Editing a nanobody against a Streptomyces Fic family toxin

The starting design is a 119-residue nanobody that lies across helices and an adjoining loop of its target, the toxin component of a Streptomyces Fic family toxin-antitoxin system, or possibly one domain of it.

Target sequence: MTAQNLLALAGELPGDPACEDLSKLDAVLARPCARYLGREVCGTDWLKAAAMLETAVRLRPLEKHNDLFAWVIARVFLDMNGHWLDAPPEAALDLVSDSRHGRVTVPQIAARLRKWAAG

Starting nanobody: EVQLQESGGGLVQAGGSLRLSCAASGRTDSILTMGWFRQAPGKEREFVAEIIFIFNYTYYADSVKGRFTISRDNAKNTVYLQMNSLKPEDTAVYYCAAQDADEFGVSYWGQGTQVTVSS

Folding the sequences together gives this model.
């Protein structure tokens, strides 16, 4: 997934919100690649999607719809890795809200996402 | 609101081919992903194939790779599943699914079309 992919996703959101700081998109893309002492910090697709969701919702790269953007980033990343999510709308919204307010950790976000895999 | 209508199901001998179609209607402008699932009697619904529109990215279940091809008619919000080298194990009700960028967690589902592969 690239910065151009993230901009294309933003263009699909209501109102085609502008991204005012492209470096925030780079930060989102860096989270799944993070390494510590030569080891991947996010070892699963679920942890990678969760890290991207958390970073996007916290950094707020768009002028609006950042909560939805964070959700769509995670969902499309998982789609590209063979995981179709089928979440109840309220549960998805709650997860993103909890992530924005710091009420859940990346492993907790990943665990919730994994429960919604449709096959 | 998005409505999905499958067509093209039927009875075919093993080794034969079928082409399924799924037409999306309603609020289709923000559809990001469409895909196919199938459900055999007494089994859980399983993922078959998907296409991510803005990336033209396709993904297939291992059981159908090399035999099935998903494609899109960009002008009509219609996706196709070309099913070649059909096996009795492919017998199922095939469901079209879609997800958009406007809704948290929402998947839209078709009514299903029966595919029966006789030996």
């Amino acid at each position: 997934m690239t910065a151009q992919n993230l901009l294309a996703l933003a263009g699909e959101l209501p109102g085609d919100p502008a991204c005012e700081d492209l470096s925030k998109l780079d930060a989102v893309l860096a989270r799944p690649c993070a390494r510590y002492l030569g080891r991947e910090v996010c070892g699963t697709d679920w942890l990678k999607a969760a890290a991207m969701l958390e970073t996007a919702v916290r950094l707020r790269p768009l002028e609006k719809h950042n909560d939805l953007f964070a959700w769509v980033i995670a969902r499309v990343f998982l789609d590209m890795n063979g995981h179709w999510l089928d979440a109840p709308p309220e549960a998805a919204l709650d997860l993103v809200s909890d992530s924005r307010h710091g009420r859940v950790t990346v492993p907790q976000i990943a665990a919730r996402l994994r429960k919604w895999a449709a096959g | 609101e998005v409505q999905l209508q499958e067509s093209g199901g039927g009875l075919v001998q093993a080794g034969g081919s079928l082409r399924l179609s799924c037409a999306a209607s309603g609020r289709t402008d923000s559809i990001l992903t469409m895909g196919w699932f199938r459900q055999a009697p007494g089994k859980e619904r399983e993922f078959v194939a998907e296409i991510i529109f803005i990336f033209n990215y396709t993904y297939y279940a291992d059981s159908v790779k090399g035999r099935f091809t998903i494609s899109r008619d960009n002008a009509k919000n219609t996706v196709y599943l070309q099913m070649n080298s059909l096996k009795p194990e492919d017998t199922a009700v095939y469901y079209c699914a879609a997800q958009d960028a406007d809704e948290f967690g929402v998947s839209y589902w078709g009514q299903g079309t029966q595919v029966t592969v006789s030996s």

Numbering runs sequentially along each chain, with no antibody scheme. The binder's CDR2 covers the target's helical face around L9, V76 and M80, while CDR3 reaches across to target L68, W71 and L93. Between them, target D79 and W84 meet side chains from all three CDRs. Every structure and binding effect described here is computed, and none has been measured. Each round edits the best design so far, which I call the parent sequence.

Round 1 makes T33H+A97Y. Binder T33, in CDR1, hydrogen bonds to target D79, and both it and A97, in CDR3, lie against target W84. Relative to the parent sequence, the pair is predicted to strongly disfavor complex formation. No reliable docked arrangement emerges, so there are no new contacts to read. Two rings may be too much beside W84, but neither edit can be blamed alone.

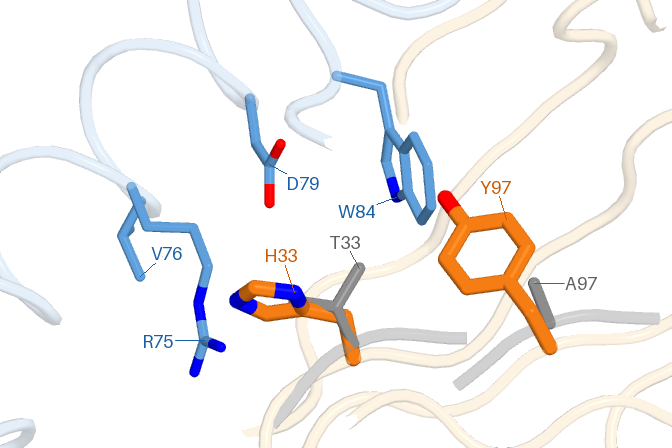
T33H+A97Y near target R75, V76, D79 and W84, with old side chains in gray, new ones in orange and target residues in blue. Only one of the repeated predictions is pictured each time, with dashes for its possible hydrogen bonds; the text follows the consensus of the predictions, so the two can differ.

Round 2 changes that same threonine alone, with T33P. After this edit, the binder is expected to lose affinity. Proline still meets target W84 but has no hydroxyl for D79, and binder I52 loses contact with target D79 and M80. The missing bond and a stiffer backbone could both contribute.

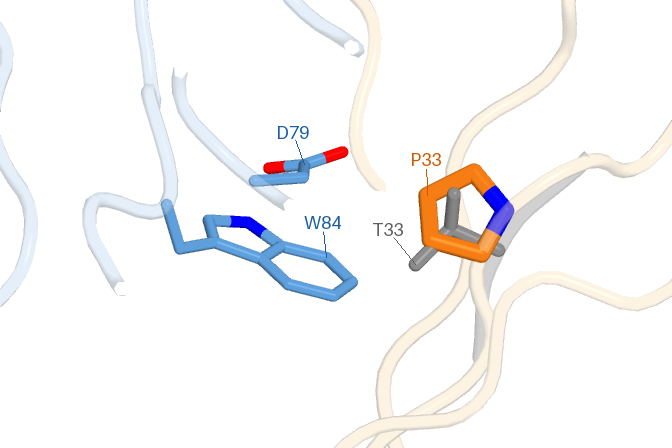
T33P with target D79 and W84.

Round 3 is F104K. This CDR3 phenylalanine nestles among target D67, L68, W71, A92, L93 and V96. Should the edit be adopted, the model has the target held far more weakly. Lysine only grazes the target's A87 to E90 stretch and A92, and binder S107 loses its hydrogen bonds to target W84 and D86. A charged chain is probably a poor substitute for a ring in this mostly hydrophobic pocket.

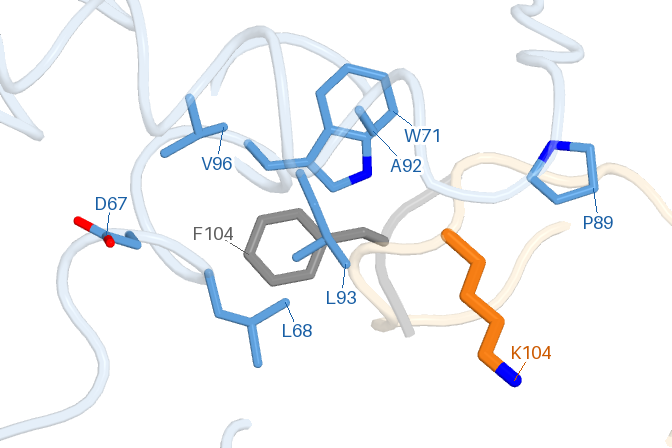
F104K with target D67, L68, W71, P89, A92, L93 and V96.

Round 4 tries F104R in the same pocket. In the prediction, arginine strongly disfavors the complex. Like lysine, it leaves the pocket and skims the region around target P89, and the same S107 bonds go. Its flat guanidinium apparently cannot stand in for a nonpolar ring.

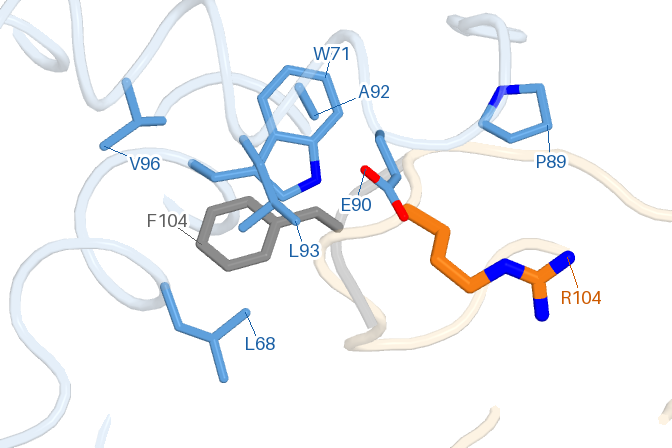
F104R with target L68, W71, P89, E90, A92, L93 and V96.

Round 5 combines T33A+Q99H. Alongside T33's contacts with target D79 and W84, Q99 in CDR3 rests against target R75 and W84 and bonds to the backbone of L85. Computed affinity is about level with the parent sequence, which stays in place. Alanine hardly reaches the target, while histidine hydrogen bonds to R75, D79 and W84. A gain at 99 may offset a loss at 33, though the pair cannot establish that.

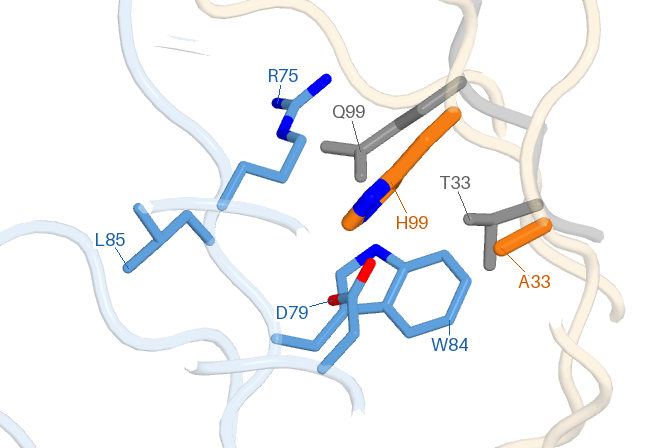
Q99H and T33A with target R75, D79, W84 and L85.

Round 6 is I52T+Q99F, pairing the same glutamine with a CDR2 isoleucine that touches target D79 and M80. With these edits, the target is expected to be held more weakly. Phenylalanine spreads over target V72, R75, V76 and W84 but cannot hydrogen bond, and threonine only brushes V76 and M80. Lost hydrophobic bulk at 52 or lost polarity at 99 could be responsible.

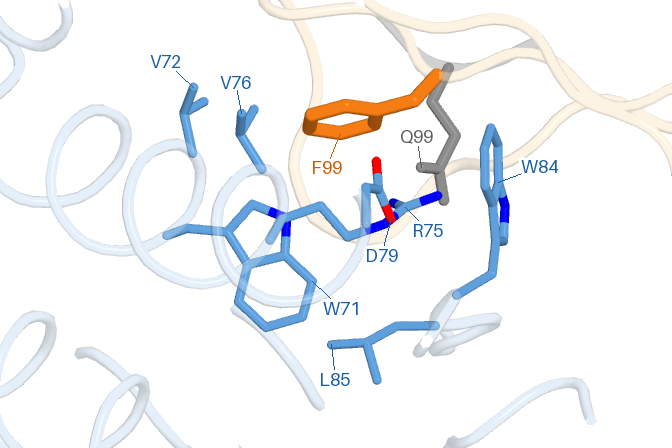
Q99F with target W71, V72, R75, V76, D79, W84 and L85.

Round 7 makes E50Y. This CDR2 glutamate lies against target W84 and close to the like charge of D79. The edit is predicted to disfavor complex formation. Tyrosine contacts target D79, G82 and W84 and bonds to the W84 backbone, while binder I52 loses D79. The ring may disturb its neighbor, but the contacts do not clearly explain the loss.

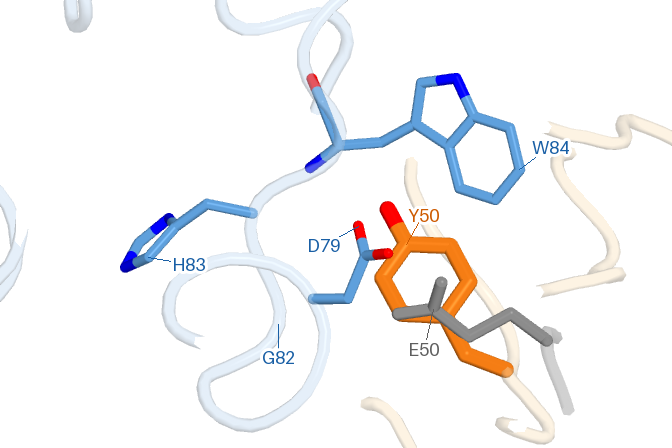
E50Y with target D79, G82, H83 and W84.

Round 8 is L32V+G105S. In CDR1, L32 touches target E12, and in CDR3, G105 lightly skirts target W71, D86, A87 and A92. The modelled binder loses affinity relative to the parent sequence. Valine keeps E12 and serine makes only glancing contacts, but binder S107 loses its bonds to target W84 and D86. Replacing glycine may reshape CDR3, although the two edits cannot be separated.

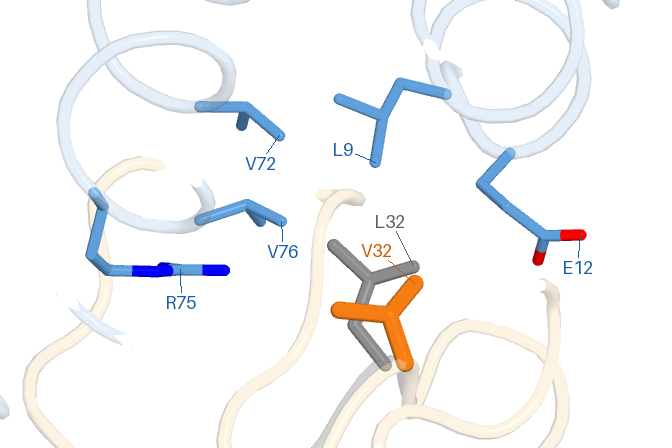
L32V with target L9, E12, V72, R75 and V76.

Round 9 tries Q99W, replacing the glutamine that meets target R75, W84 and the L85 backbone. With this edit, the target is predicted to be held more tightly, and the variant becomes the parent sequence. Tryptophan covers target V72, R75, V76, D79 and W84 and hydrogen bonds to D79. The indole plausibly suits this partly greasy, partly charged patch because it combines a broad surface, as phenylalanine offered, with a hydrogen bond donor, as histidine did.

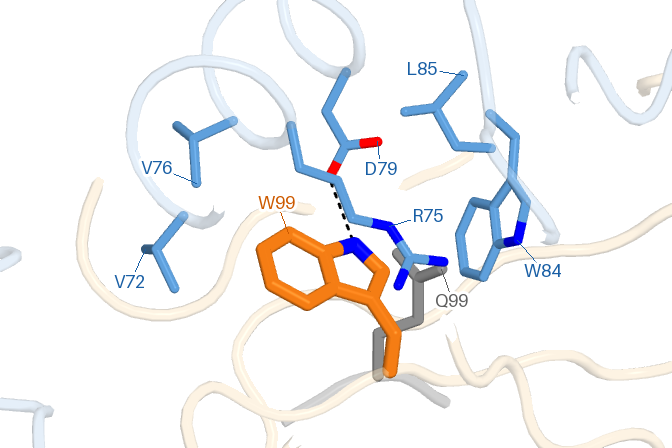
Q99W with target V72, R75, V76, D79, W84 and L85.

Round 10 makes F55Y+Y59V in CDR2. F55 lies against target N5, L9, V76 and M80, and Y59 against N81 and G82. Together the edits are predicted to favor complex formation, so both join Q99W in the parent sequence. Y55 hydrogen bonds to the backbone of target N5, and V59 meets M80. Farther off, binder F104 gains a backbone bond to target W71 and contact with P89, while W99 gives up V72 and V76. The binder seems to settle a little differently, and neither edit can claim the gain alone.

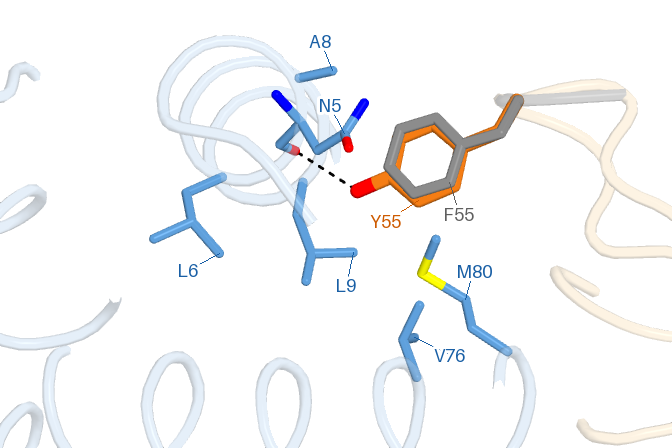
F55Y with target N5, L6, A8, L9, V76 and M80.

Round 11 is G105Y, at a glycine that now just brushes target A87 and P89. Computed affinity falls below that of the parent sequence. Tyrosine reaches target W71, P89, A92 and L93, but binder F104 loses D67 and P89. The new ring may compete for F104's pocket, or the loop may simply need glycine's flexibility, which would also fit the earlier serine result.

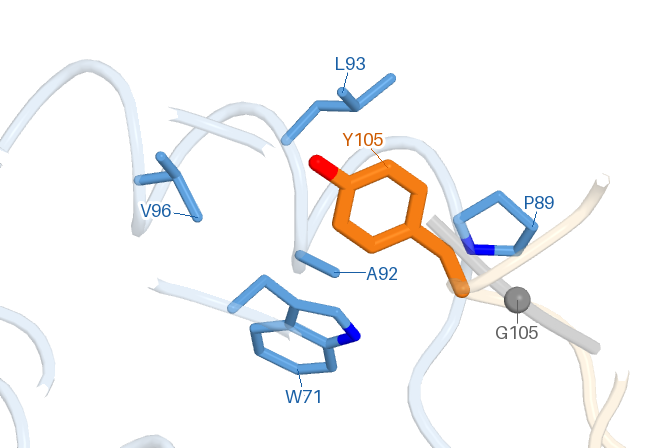
G105Y with target W71, P89, A92, L93 and V96.

Round 12 makes S107H. This CDR3 serine hydrogen bonds to target W84 and the backbone of L85. Should it be adopted, the target is expected to be held far more weakly. Histidine keeps the L85 bond and adds bonds to target R75 and D86, yet binder T33 loses W84, F47 loses G82, and W109 loses its bond to D86. I suspect the larger side chain levers the surrounding surfaces apart.

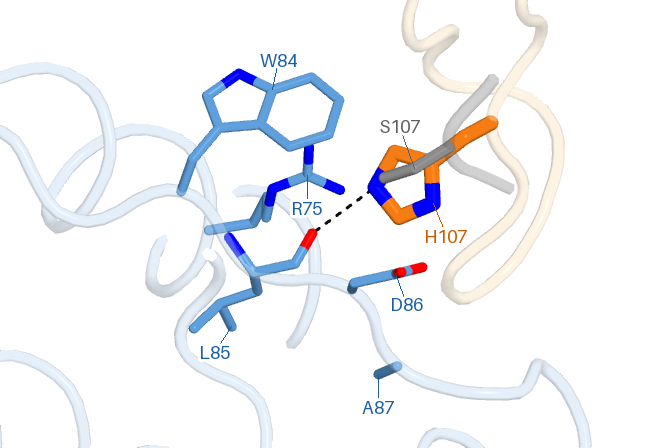
S107H with target R75, W84, L85, D86 and A87.

Round 13 tries E50K, reversing the charge that sits against target D79 and W84. Complex formation seems essentially unaffected in the prediction, and the parent sequence keeps its glutamate. Lysine forms a salt bridge with target D79 and bonds to the backbones of D79 and H83, while binder F47, I52 and F104 each give something up. Those losses, or the cost of burying a lysine, may cancel the benefit.

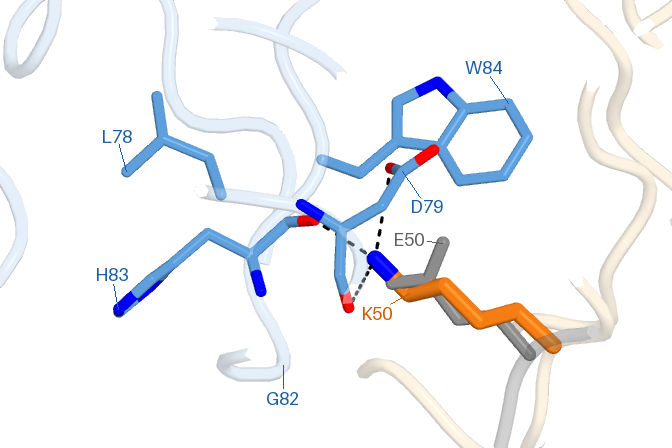
E50K with target L78, D79, G82, H83 and W84.

Round 14 is G35R, at a CDR1 glycine that only grazes target W84. The binder is predicted to suffer a large loss of affinity. Arginine contacts W84 and forms a salt bridge with target D79, but binder T33, F37 and F47 lose target W84, A118 and G82, respectively. The space left by glycine is probably what lets the tryptophan sit close.

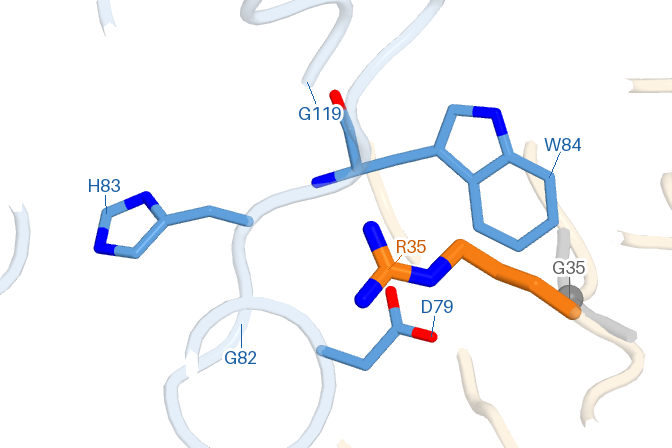
G35R with target D79, G82, H83, W84 and G119.

Round 15 pairs L32M+G35D, changing the leucine on target E12 and the glycine beside W84. With both, the modelled hold on the target is much weaker. Methionine extends to target L9 and V72, and aspartate hydrogen bonds to W84, but binder T33 and F47 again lose their contacts with W84 and G82. That echo points to position 35, without clearing the methionine.

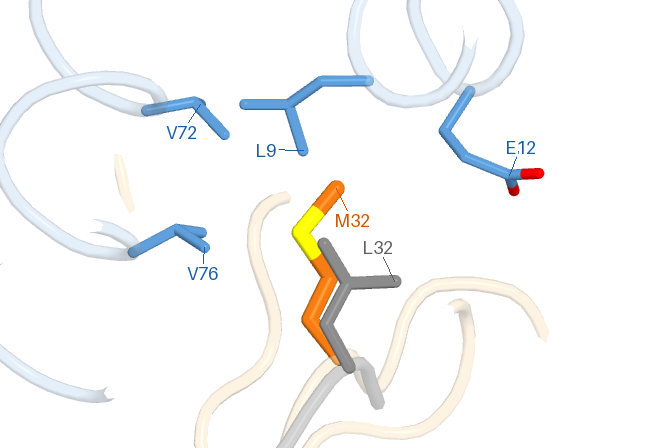
L32M with target L9, E12, V72 and V76.

Round 16 makes G35T+Y57W, at the same glycine and a CDR2 tyrosine resting on target M80. The pair is predicted to strongly disfavor the complex. W57 keeps M80 and T35 bonds to target W84, yet binder T33, F37 and F47 lose the same contacts as with arginine. Crowding at 35 is the likelier cause, though W57 is untested alone.

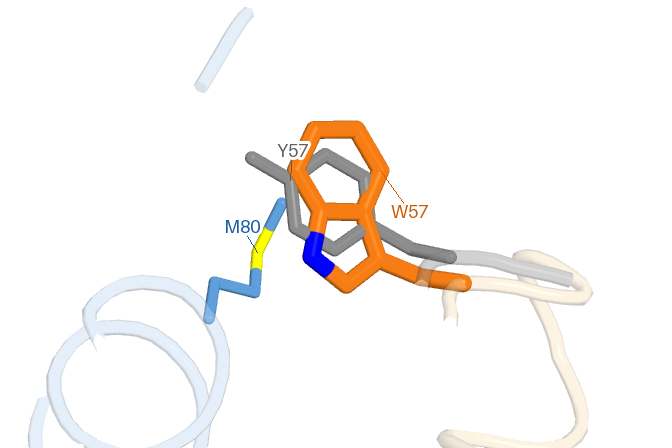
Y57W with target M80.

Round 17 is G35N+E103Y. Besides the glycine near target W84, it changes a CDR3 glutamate that scarcely reaches target L68. Expected affinity drops far below that of the parent sequence. Asparagine only skims W84 and tyrosine only skims target P89, while binder T33 and S107 both lose W84, and F47 loses G82. This again suggests that a side chain at 35 unseats the W84 loop, although Y103 may contribute.

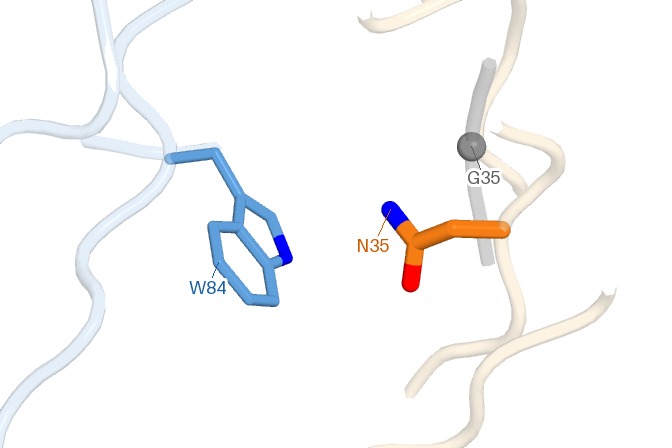
G35N with target W84.

The best design overall is the one from round 10, carrying Q99W+F55Y+Y59V. It is predicted to bind far better than the starting nanobody, and its interface is modelled with confidence.

Final nanobody: EVQLQESGGGLVQAGGSLRLSCAASGRTDSILTMGWFRQAPGKEREFVAEIIFIYNYTVYADSVKGRFTISRDNAKNTVYLQMNSLKPEDTAVYYCAAWDADEFGVSYWGQGTQVTVSS

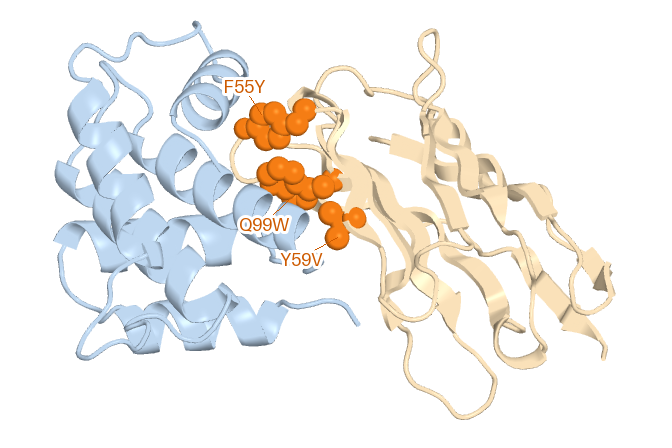
The whole final complex, with the target in pale blue, the binder in pale orange and the side chains that differ from the start as orange spheres.

For this target, the predictions favor two aromatic anchors on the binder: F104 in the hydrophobic pocket formed by target L68, W71, A92, L93 and V96, and W99 against target R75 and W84. Around W84 they favor a close fit of small residues, with glycine at binder position 35, serine at 107, threonine at 33 to bond with target D79, and probably alanine at 97. In CDR2 they favor the combination of Y55, bonded to the backbone of target N5, and V59 on target M80, with hydrophobic I52 kept nearby. Binder position 50 tolerates either glutamate or lysine but fares worse with tyrosine, and 105 seems best left as glycine.

The predictions argue against positive charge at binder position 104, proline at 33 and added bulk around target W84. A new salt bridge or hydrogen bond there repeatedly fails to raise computed affinity when neighboring contacts are lost along the way.